# Swapping side chains on a minibinder against SecA

The target was the bacterial preprotein translocase subunit SecA.

Target sequence: MIGTVLKKVIGSKNERDLKKLQPLVACINDLEAEVNKLKDHQLQAKTPEFKERIERGEPLDEILPEAFAVVRETSRRVLGERHFDAQLIGGIVLHKGKIAEMKTGEGKTLASTLPAYINALK

Starting binder, 69 residues: DDLPRRLARFLPSPREFLRVFRINFFLFGGDLDDDDDDDDDDDDDDDFLRFFRELFIEFQRFRERERAA

Folding the sequences together gives this model.
Amino acid sequence: MIGTVLKKVIGSKNERDLKKLQPLVACINDLEAEVNKLKDHQLQAKTPEFKERIERGEPLDEILPEAFAVVRETSRRVLGERHFDAQLIGGIVLHKGKIAEMKTGEGKTLASTLPAYINALK
Amino acid sequence: DDLPRRLARFLPSPREFLRVFRINFFLFGGDLDDDDDDDDDDDDDDDFLRFFRELFIEFQRFRERERAA
């Protein structure tokens, strides 16, 4: 998968923890083609959908890959910047309450967009 | 709440804060076409505004500590 890029961002001792995150990253990436096709108003409509699912008690783990895919596509359109897999992992780590060790210039701002959105949904 | 404090350290400048804000503003139904004639109509984004107000406060506290150091 993308272990080499992630080692640069987080460090090699976290390699086993990163393998636990690979299915989430893959899920986010699998959603890219369909999310890429959404019009702006369809992307925006995801927010009330996610809020309703959270209020119904849907686990955030089921919403998270969709939410991150939506944020990545929005970042691509609004900022012209697409999240790398390392930034997706950084966002997941931040969301789970851990401290992401990201080096300067590794896209900390983009990684931050992901948990910021999830927490604003609550 | 730990998240705004943790995120503030990842945002070294107002420019970076605004990048996070712009994405979320768009996703919560904000209009990026900024003709400002009717900009106080969006009261139904209270949770979004509350989170980003907290984030902004923590961001400014972090910047003030960095400047004082």

Every structure and outcome here is a computed prediction, and none has been tested at the bench.

Round 1. R19K changed the binder's Arg19, which lay against the target's Leu79 and formed a salt bridge with Glu81. The predicted call was no difference, so the starting design remained the incumbent. Lysine kept those partners, touched Thr109 and added a salt bridge to Glu106. Either long, positive side chain seemed to suit this acidic spot.

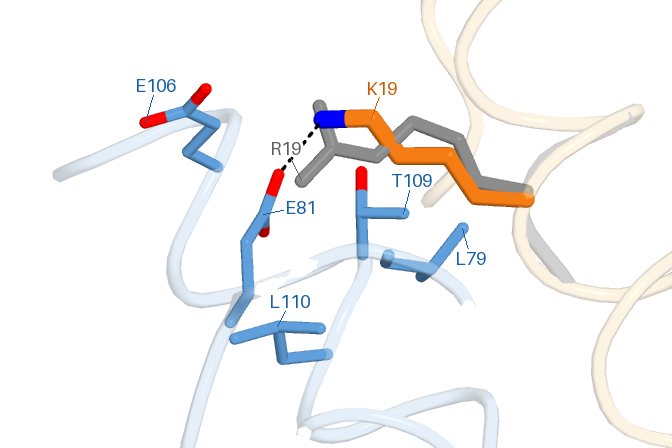
R19K near the target's Leu79, Glu81 and Glu106, with the old side chain in gray, the new one in orange and target residues in blue. Each close-up shows one of several predicted models, with close polar atoms joined by dashes; the text counts only contacts that most of the models share.

Round 2. N24V replaced an asparagine in the binder's second helix that rested on the target's Tyr117. Computationally, the variant bound comparably to the incumbent, and it was not kept. Valine reached Ala116 as well as Tyr117, a reasonable setting for a small nonpolar group, but gains and losses elsewhere may have canceled out.

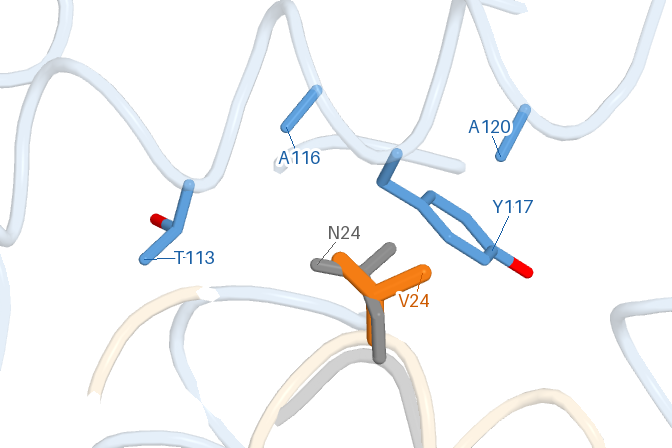
N24V beside the target's Ala116 and Tyr117.

Round 3. In L7W+L11I+L27Y+F52N, the binder's Leu7 had touched the target's Ser112 and Ala116, Leu11 had touched Thr109, and Phe52 had grazed Ala116. Leu27 had nestled among Val70, Val71, Thr74 and Tyr117, its backbone hydrogen-bonded to Thr47. Predicted engagement of the target waned sharply. The variant could not be placed reliably, leaving no contacts to read. Crowding by tryptophan or tyrosine was plausible, but no swap could be singled out.

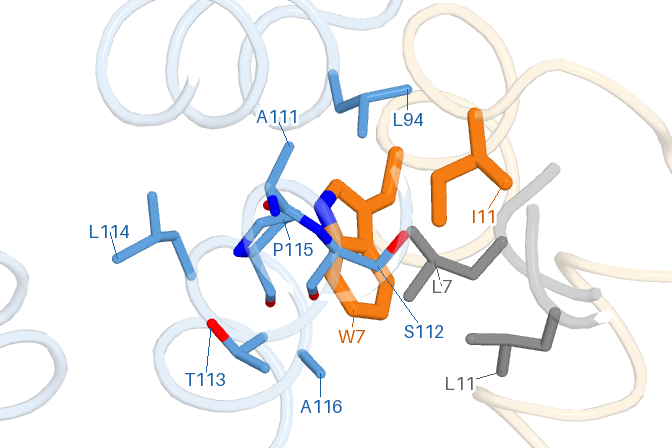
L7W and L11I laid onto the earlier design's pose, near the target's Ser112 and Ala116.

Round 4. F10Q+N24V+D47S altered the binder's Phe10, which lay against the target's Leu94, Ala100 and Lys108, along with Asn24 on Tyr117 and Asp47, which brushed Lys122. Binding was expected to be stronger than the incumbent's, and all three swaps went forward. Gln10 retained only Leu94, Val24 spanned Ala116 and Tyr117, and Ser47 hydrogen-bonded to the backbone of Ala120. N24V alone had been neutral, so the gain probably involved the other swaps, perhaps through serine's new bond.

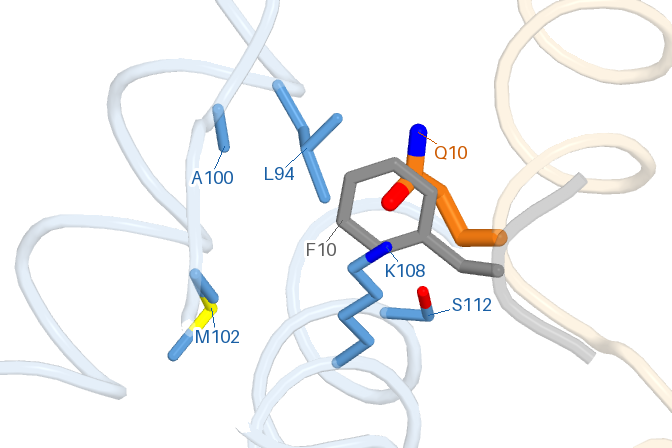
F10Q with the target's Leu94, Ala100 and Lys108.

Round 5. L3A+R19Q+L32F took the binder's Leu3 from the target's Pro115 and Asn119, Arg19 from Leu79, Thr109 and Glu81, and Leu32 from Val78. Modelled binding deteriorated against the incumbent. Ala3 only skimmed Asn119, Gln19 held just Leu79, and Phe32 found no lasting partner. Losing the salt bridge, which lysine had preserved, was one likely cost.

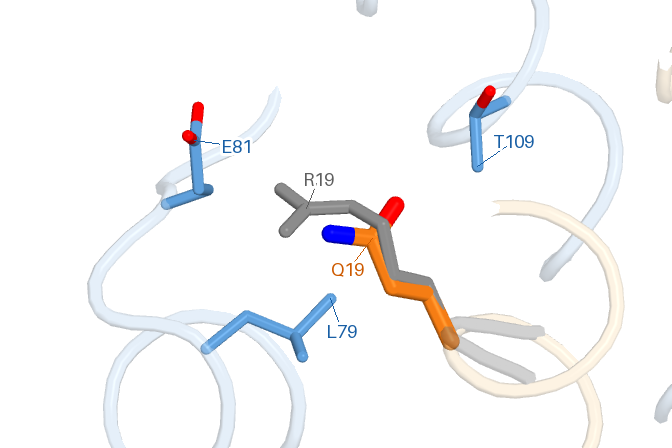
R19Q with the target's Leu79, Glu81 and Thr109.

Round 6. L3F+L27F+F28L changed the binder's Leu3, on the target's Pro115 and Asn119, and Leu27, whose pocket around Val70 and Val71 now included Leu43. It also replaced Phe28, which lay across Thr47, Tyr117, Ala120 and Leu121. The predicted grip loosened. Phe3 added Ala116, but Phe27 lost Leu43, Val71 and the backbone bond to Thr47, and Leu28 made no stable contact. The two neighboring sites apparently needed different shapes, however similar their greasiness.

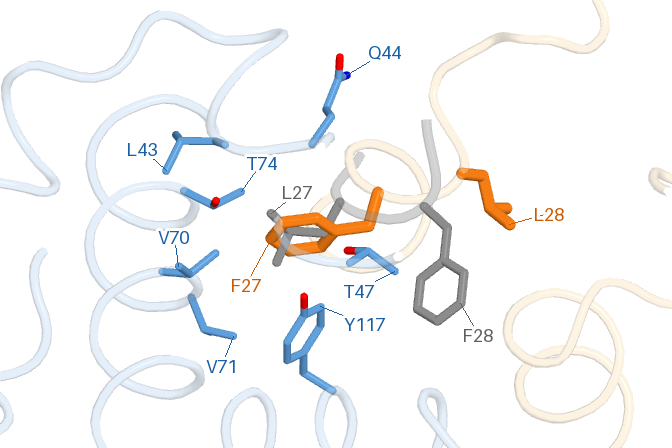
L27F and F28L near the target's Thr47, Val70, Val71 and Tyr117.

Round 7. I23H+F28L+D44Y+S47T replaced the binder's Ile23, which sat among the target's Thr74, Ser75, Val78, Leu79 and Thr113, and Phe28 on its patch around Tyr117. Asp44 had a backbone hydrogen bond to Lys51, and Ser47 had its bond to Ala120. The predicted call was much worse. His23 hydrogen-bonded to the backbones of Val71 and Ser75, but Leu28 kept only Ala120, and Tyr44 and Thr47 lost touch with the target. Histidine's bonds may not have repaid those losses, or the cost of burying a polar ring.

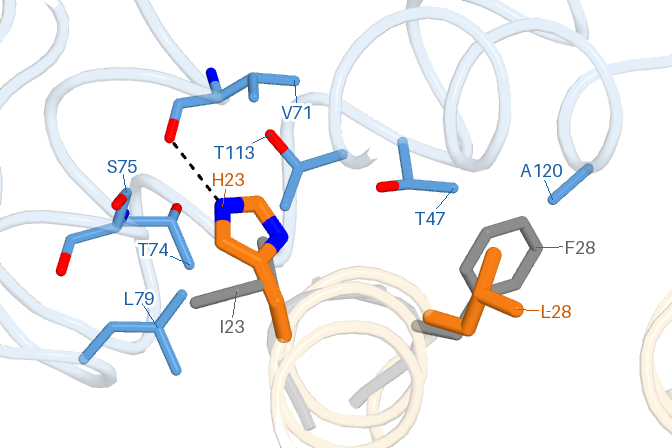
I23H and F28L with the target's Val71, Ser75, Leu79 and Ala120.

Round 8. L3K+E16Q+R22K+S47T changed the binder's Leu3, on the target's Pro115 and Asn119, and several hydrogen bonders: Glu16 to Thr109, Arg22 to the Val78 backbone and Ser47 to the Ala120 backbone. Computationally, the variant bound far less favorably than the incumbent. No trustworthy arrangement of the complex emerged, so contacts offered no explanation. Most of these swaps looked mild, but hydrogen bonds depend on exact reach and geometry.

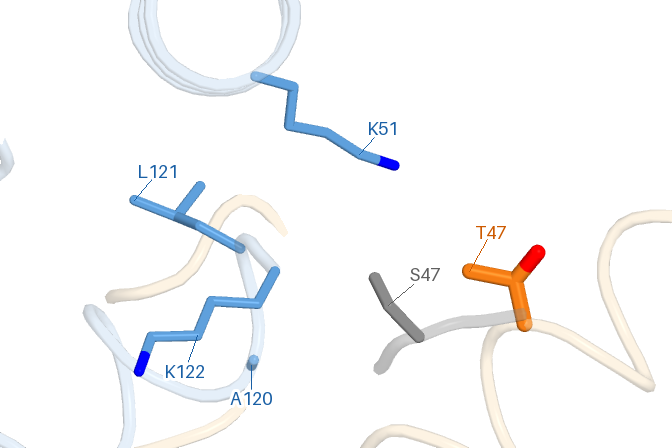
S47T laid onto the earlier design's pose, near the target's Lys51 and Ala120.

Round 9. In L7P+V20A+L27F+S47G, the binder's Leu7 had covered the target's Ser112, Pro115 and Ala116, Val20 had touched Thr113, Leu27 had filled its pocket and Ser47 had bonded to Ala120. Modelled engagement waned. The binder shifted, Pro7 lost contact, and Ala20 and Gly47 only brushed the surface. Phe27 again lacked the bond to Thr47. Proline may have disrupted the first helix, since the binder's Leu3 and Arg6 lost interactions too.

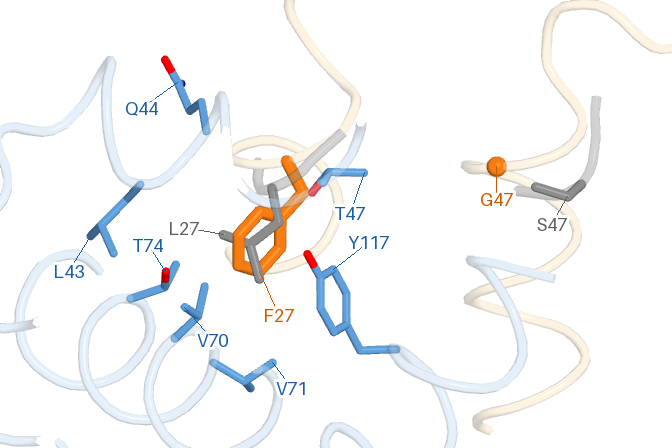
L27F and S47G with the target's Leu43, Thr47, Val70 and Tyr117.

Round 10. E16D+V20S+V24I ran along the binder's second helix, where Glu16 bonded to the target's Thr109, Val20 touched Thr113, and Val24 met Ala116 and Tyr117. Binding was expected to be much weaker than the incumbent's. Yet Asp16 kept its bond, Ser20 made one to Thr113, and Ile24 added Thr113 to its neighbors. The binder's Arg19 slipped off Thr109, and Ile23 off Val78. The contacts did not explain so large a drop, though trading nonpolar cover for a hydroxyl at position 20 may have contributed.

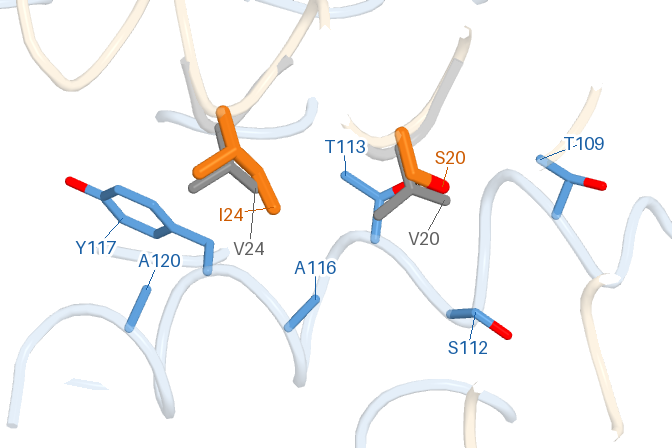
V24I and V20S with the target's Thr113, Ala116 and Tyr117.

Round 11. L3H+V20L+L27Y+F28Q replaced the binder's Leu3 on the target's Pro115 and Asn119, Val20 on Thr113, Leu27 by Val70 and Val71, and Phe28 by Ala120 and Leu121. Predicted binding deteriorated steeply. As in the earlier variant carrying Tyr27, the binder's position was too uncertain to interpret. Putting polar groups into several nonpolar contacts at once was a plausible cause.

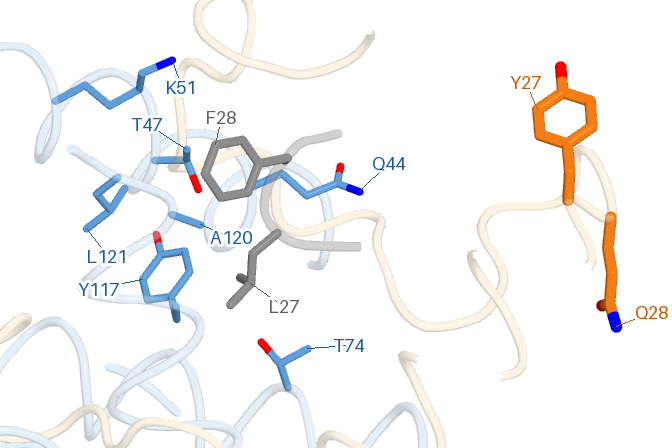
L27Y and F28Q laid onto the earlier design's pose, near the target's Thr47, Tyr117 and Leu121.

Round 12. F26S removed a binder ring that spread over the target's Asp40, Gln44, Thr74 and Val78, from a residue whose backbone also bonded to Gln44. The modelled grip neither tightened nor loosened, and the incumbent stayed. Serine retained only the backbone bond. Despite its broad footprint, the ring seemed to contribute little, perhaps because much of the surface it covered was polar.

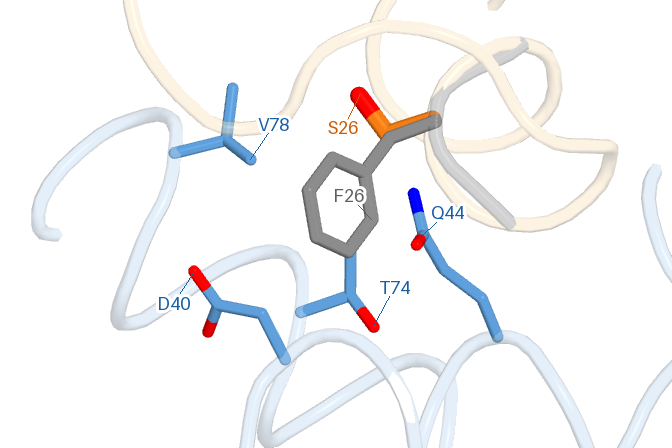
F26S with the target's Asp40, Gln44, Thr74 and Val78.

Round 13. L3M changed the binder's Leu3, which leaned on the target's Pro115 and Asn119. The predicted call was better, and this became the incumbent. Methionine kept those neighbors and extended to His95, although the binder's Arg6 lost its bond to the Leu94 backbone and Leu32 left Val78. The swap came alone and so earned the credit, with its longer, flexible side chain the likely reason.

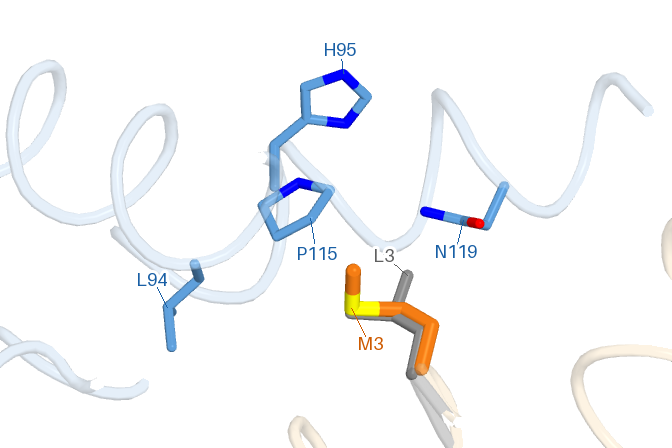
L3M with the target's His95, Pro115 and Asn119.

Round 14. In L7I+E16S+I23V+D44N, the binder's Leu7 had touched the target's Ser112, Pro115 and Ala116, and Glu16 had rested on Thr109. Ile23 had met Thr74, Ser75, Val78 and Leu79, while Asp44 had grazed Lys51. Computationally, the variant bound more favorably than the incumbent, and all four swaps were kept. Ile7 held Pro115 and Ala116, Ser16 hydrogen-bonded to Thr109, Val23 traded Val78 for Thr113, and the Asn44 backbone bonded to Lys51. Met3 lost Pro115. The regained bonds or a snugger fit may have helped, but their shares could not be separated.

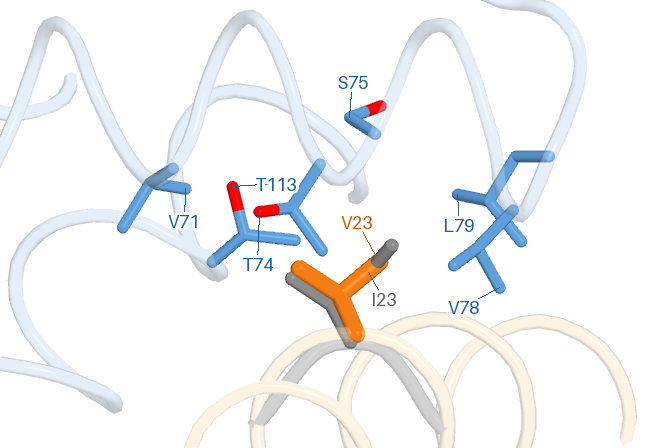
I23V with the target's Thr74, Ser75, Leu79 and Thr113.

Round 15. M3H+R6Y+R19L+L27F took the binder's Met3 from the target's His95 and Asn119, Arg6 from Gly97, Arg19 from Leu79, Thr109 and Glu81, and Leu27 from its pocket. Predicted engagement waned dramatically. The binder moved, and His3, Tyr6 and Ile7 all lost their hold. Leu19 could form no salt bridge, and Phe27 lacked Leu43 and the Thr47 bond. Releasing the first helix while weakening the second probably accounted for the fall.

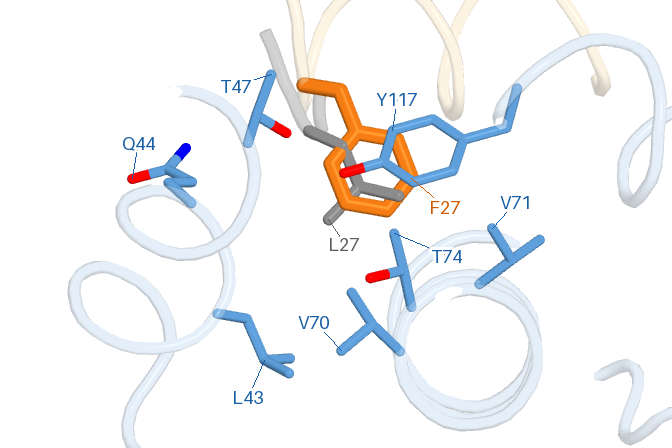
L27F with the target's Leu43, Thr47, Val70 and Val71.

Round 16. M3A+P4L+S13T+F26E changed the binder's Met3, on the target's His95 and Asn119, and Phe26, over Asp40, Gln44, Thr74 and Val78. Pro4 and Ser13 had no regular target partners. Binding was expected to be weaker than the incumbent's. Ala3 just reached Asn119, Leu4 and Thr13 stayed clear, and the binder's Ser16 and Arg22 lost hydrogen bonds. Glu26 gained a bond to Gln44 but sat close to the target's Asp40. Since serine had been tolerated there, charge repulsion was a likelier culprit than the missing ring.

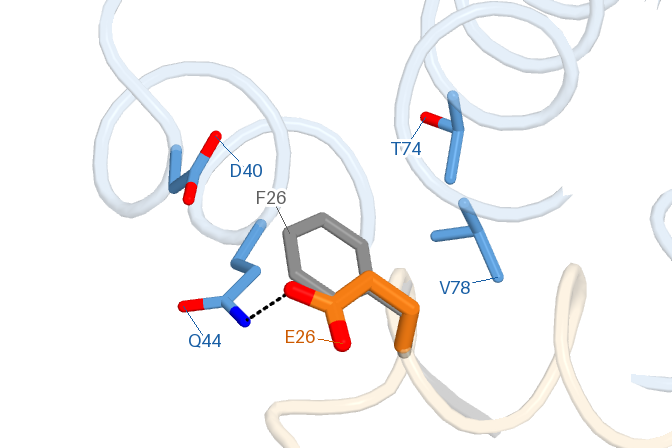
F26E with the target's Asp40 and Gln44.

Round 17. I7V+Q10M+L27F+F28Y altered the binder's Ile7 on the target's Pro115 and Ala116, Gln10 on Leu94, Leu27 in its pocket, and Phe28 across Thr47, Tyr117, Ala120 and Leu121. Modelled binding deteriorated. Val7 made only glancing contact, while Met10 added Lys108. Phe27 kept the pocket's side chains but again lost the Thr47 bond. Tyr28 touched Lys51 and bonded to the Ala120 backbone, yet left Tyr117 and Leu121, suggesting that its hydroxyl drew the ring off the nonpolar patch.

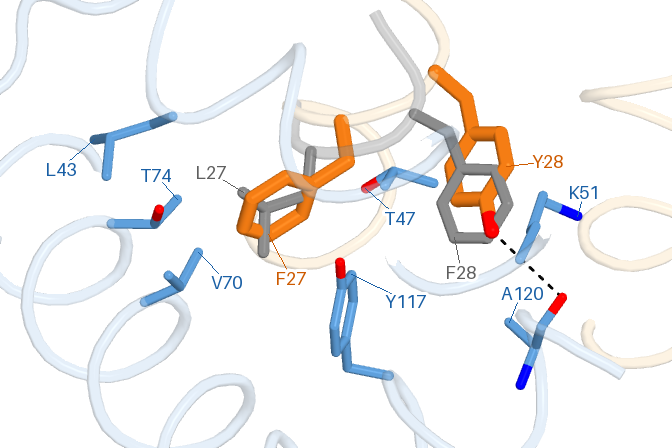
L27F and F28Y with the target's Thr47, Lys51, Tyr117 and Ala120.

Round 18. M3A+R5V+D40V+D41V removed the binder's Met3 from the target's His95 and Asn119, and changed the binder's Arg5, Asp40 and Asp41, none of which held the target. The predicted grip stayed about the same, and the incumbent stood. The valines made no lasting contacts and Ala3 only skimmed Asn119, while Arg6 regained its bond to Leu94. That bond or the other swaps may have offset methionine's loss, and the result cautioned against blaming Ala3 for earlier declines.

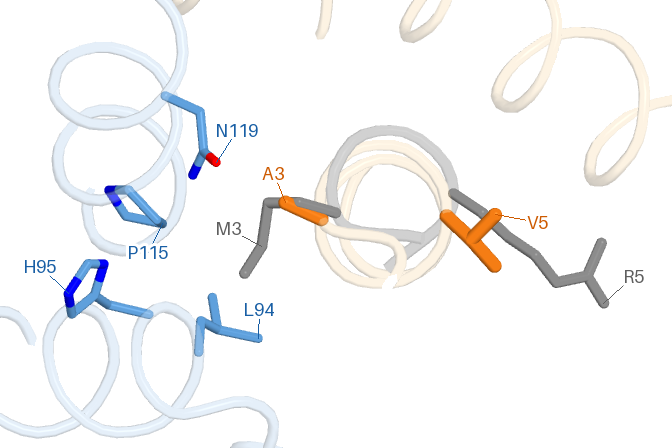
M3A and R5V near the target's Leu94, His95 and Asn119.

Round 19. D43S changed an aspartate in the binder's acidic loop that had no persistent contact with the target. The predicted call was no difference, and the swap was dropped. Serine stayed away from the target too, which probably explained why it mattered so little.

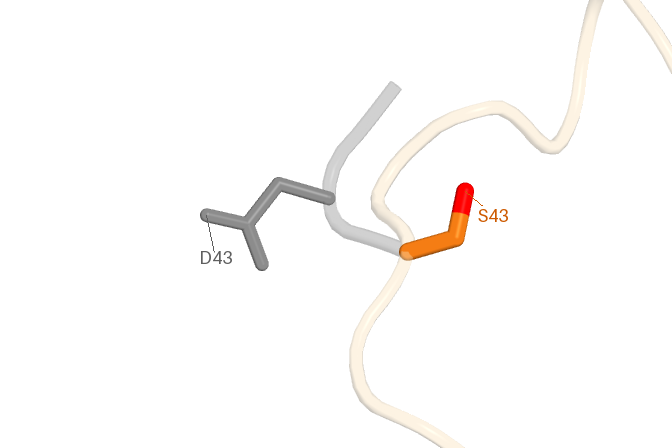
D43S with the old binder laid onto the new pose and no target residue close enough to draw.

The best design overall came from round 14 and carried L3M+L7I+F10Q+E16S+I23V+N24V+D44N+D47S. It was predicted to bind far better than the starting binder, with a confidently modelled interface.

Final sequence: DDMPRRIARQLPSPRSFLRVFRVVFFLFGGDLDDDDDDDDDDDNDDSFLRFFRELFIEFQRFRERERAA

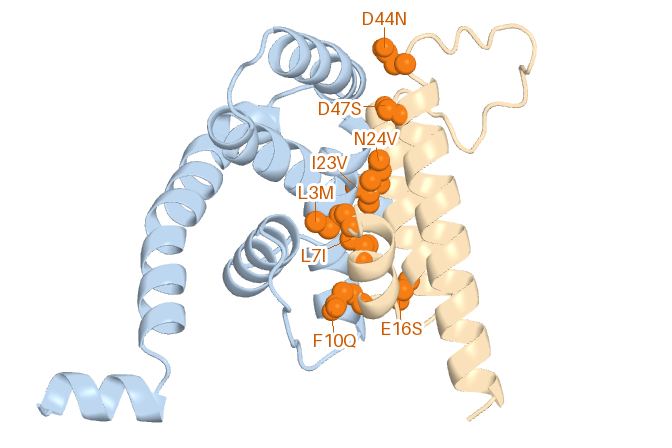
The whole final complex, with the target in pale blue, the binder in pale orange and the side chains that differ from the start as orange spheres.

For this target, the predictions favored a nonpolar face on the binder's second helix. Leu27 suited the pocket formed by the target's Leu43, Val70, Val71, Thr74 and Tyr117, and Phe28 covered the adjoining Tyr117, Ala120 and Leu121. Every variant that changed either residue fared worse, though always alongside other swaps. Compact valines at binder positions 20, 23 and 24 fitted the surface around the target's Leu79, Thr113 and Ala116. On the first helix, Met3 reached His95 and Asn119 and was the only swap to improve predicted binding on its own, while Ile7 covered Pro115 and Ala116. The binder's Phe51, never varied, rested on Ala116, Asn119 and Ala120.

Around that core, the predictions favored arginine or lysine at binder position 19, facing the target's Glu81, and well-placed hydrogen bonds: the binder's Ser16 to Thr109, Arg22 to the Val78 backbone, and Ser47 to Lys51 and the Ala120 backbone. Binder position 26 did not need its ring, and loop position 43 tolerated serine. With the caveat that these changes came in groups, the predictions argued for avoiding an aromatic ring at binder position 27, polar groups at 20, 23 or 28, proline at 7, an uncharged residue at 19, and a negative charge at 26 beside the target's Asp40.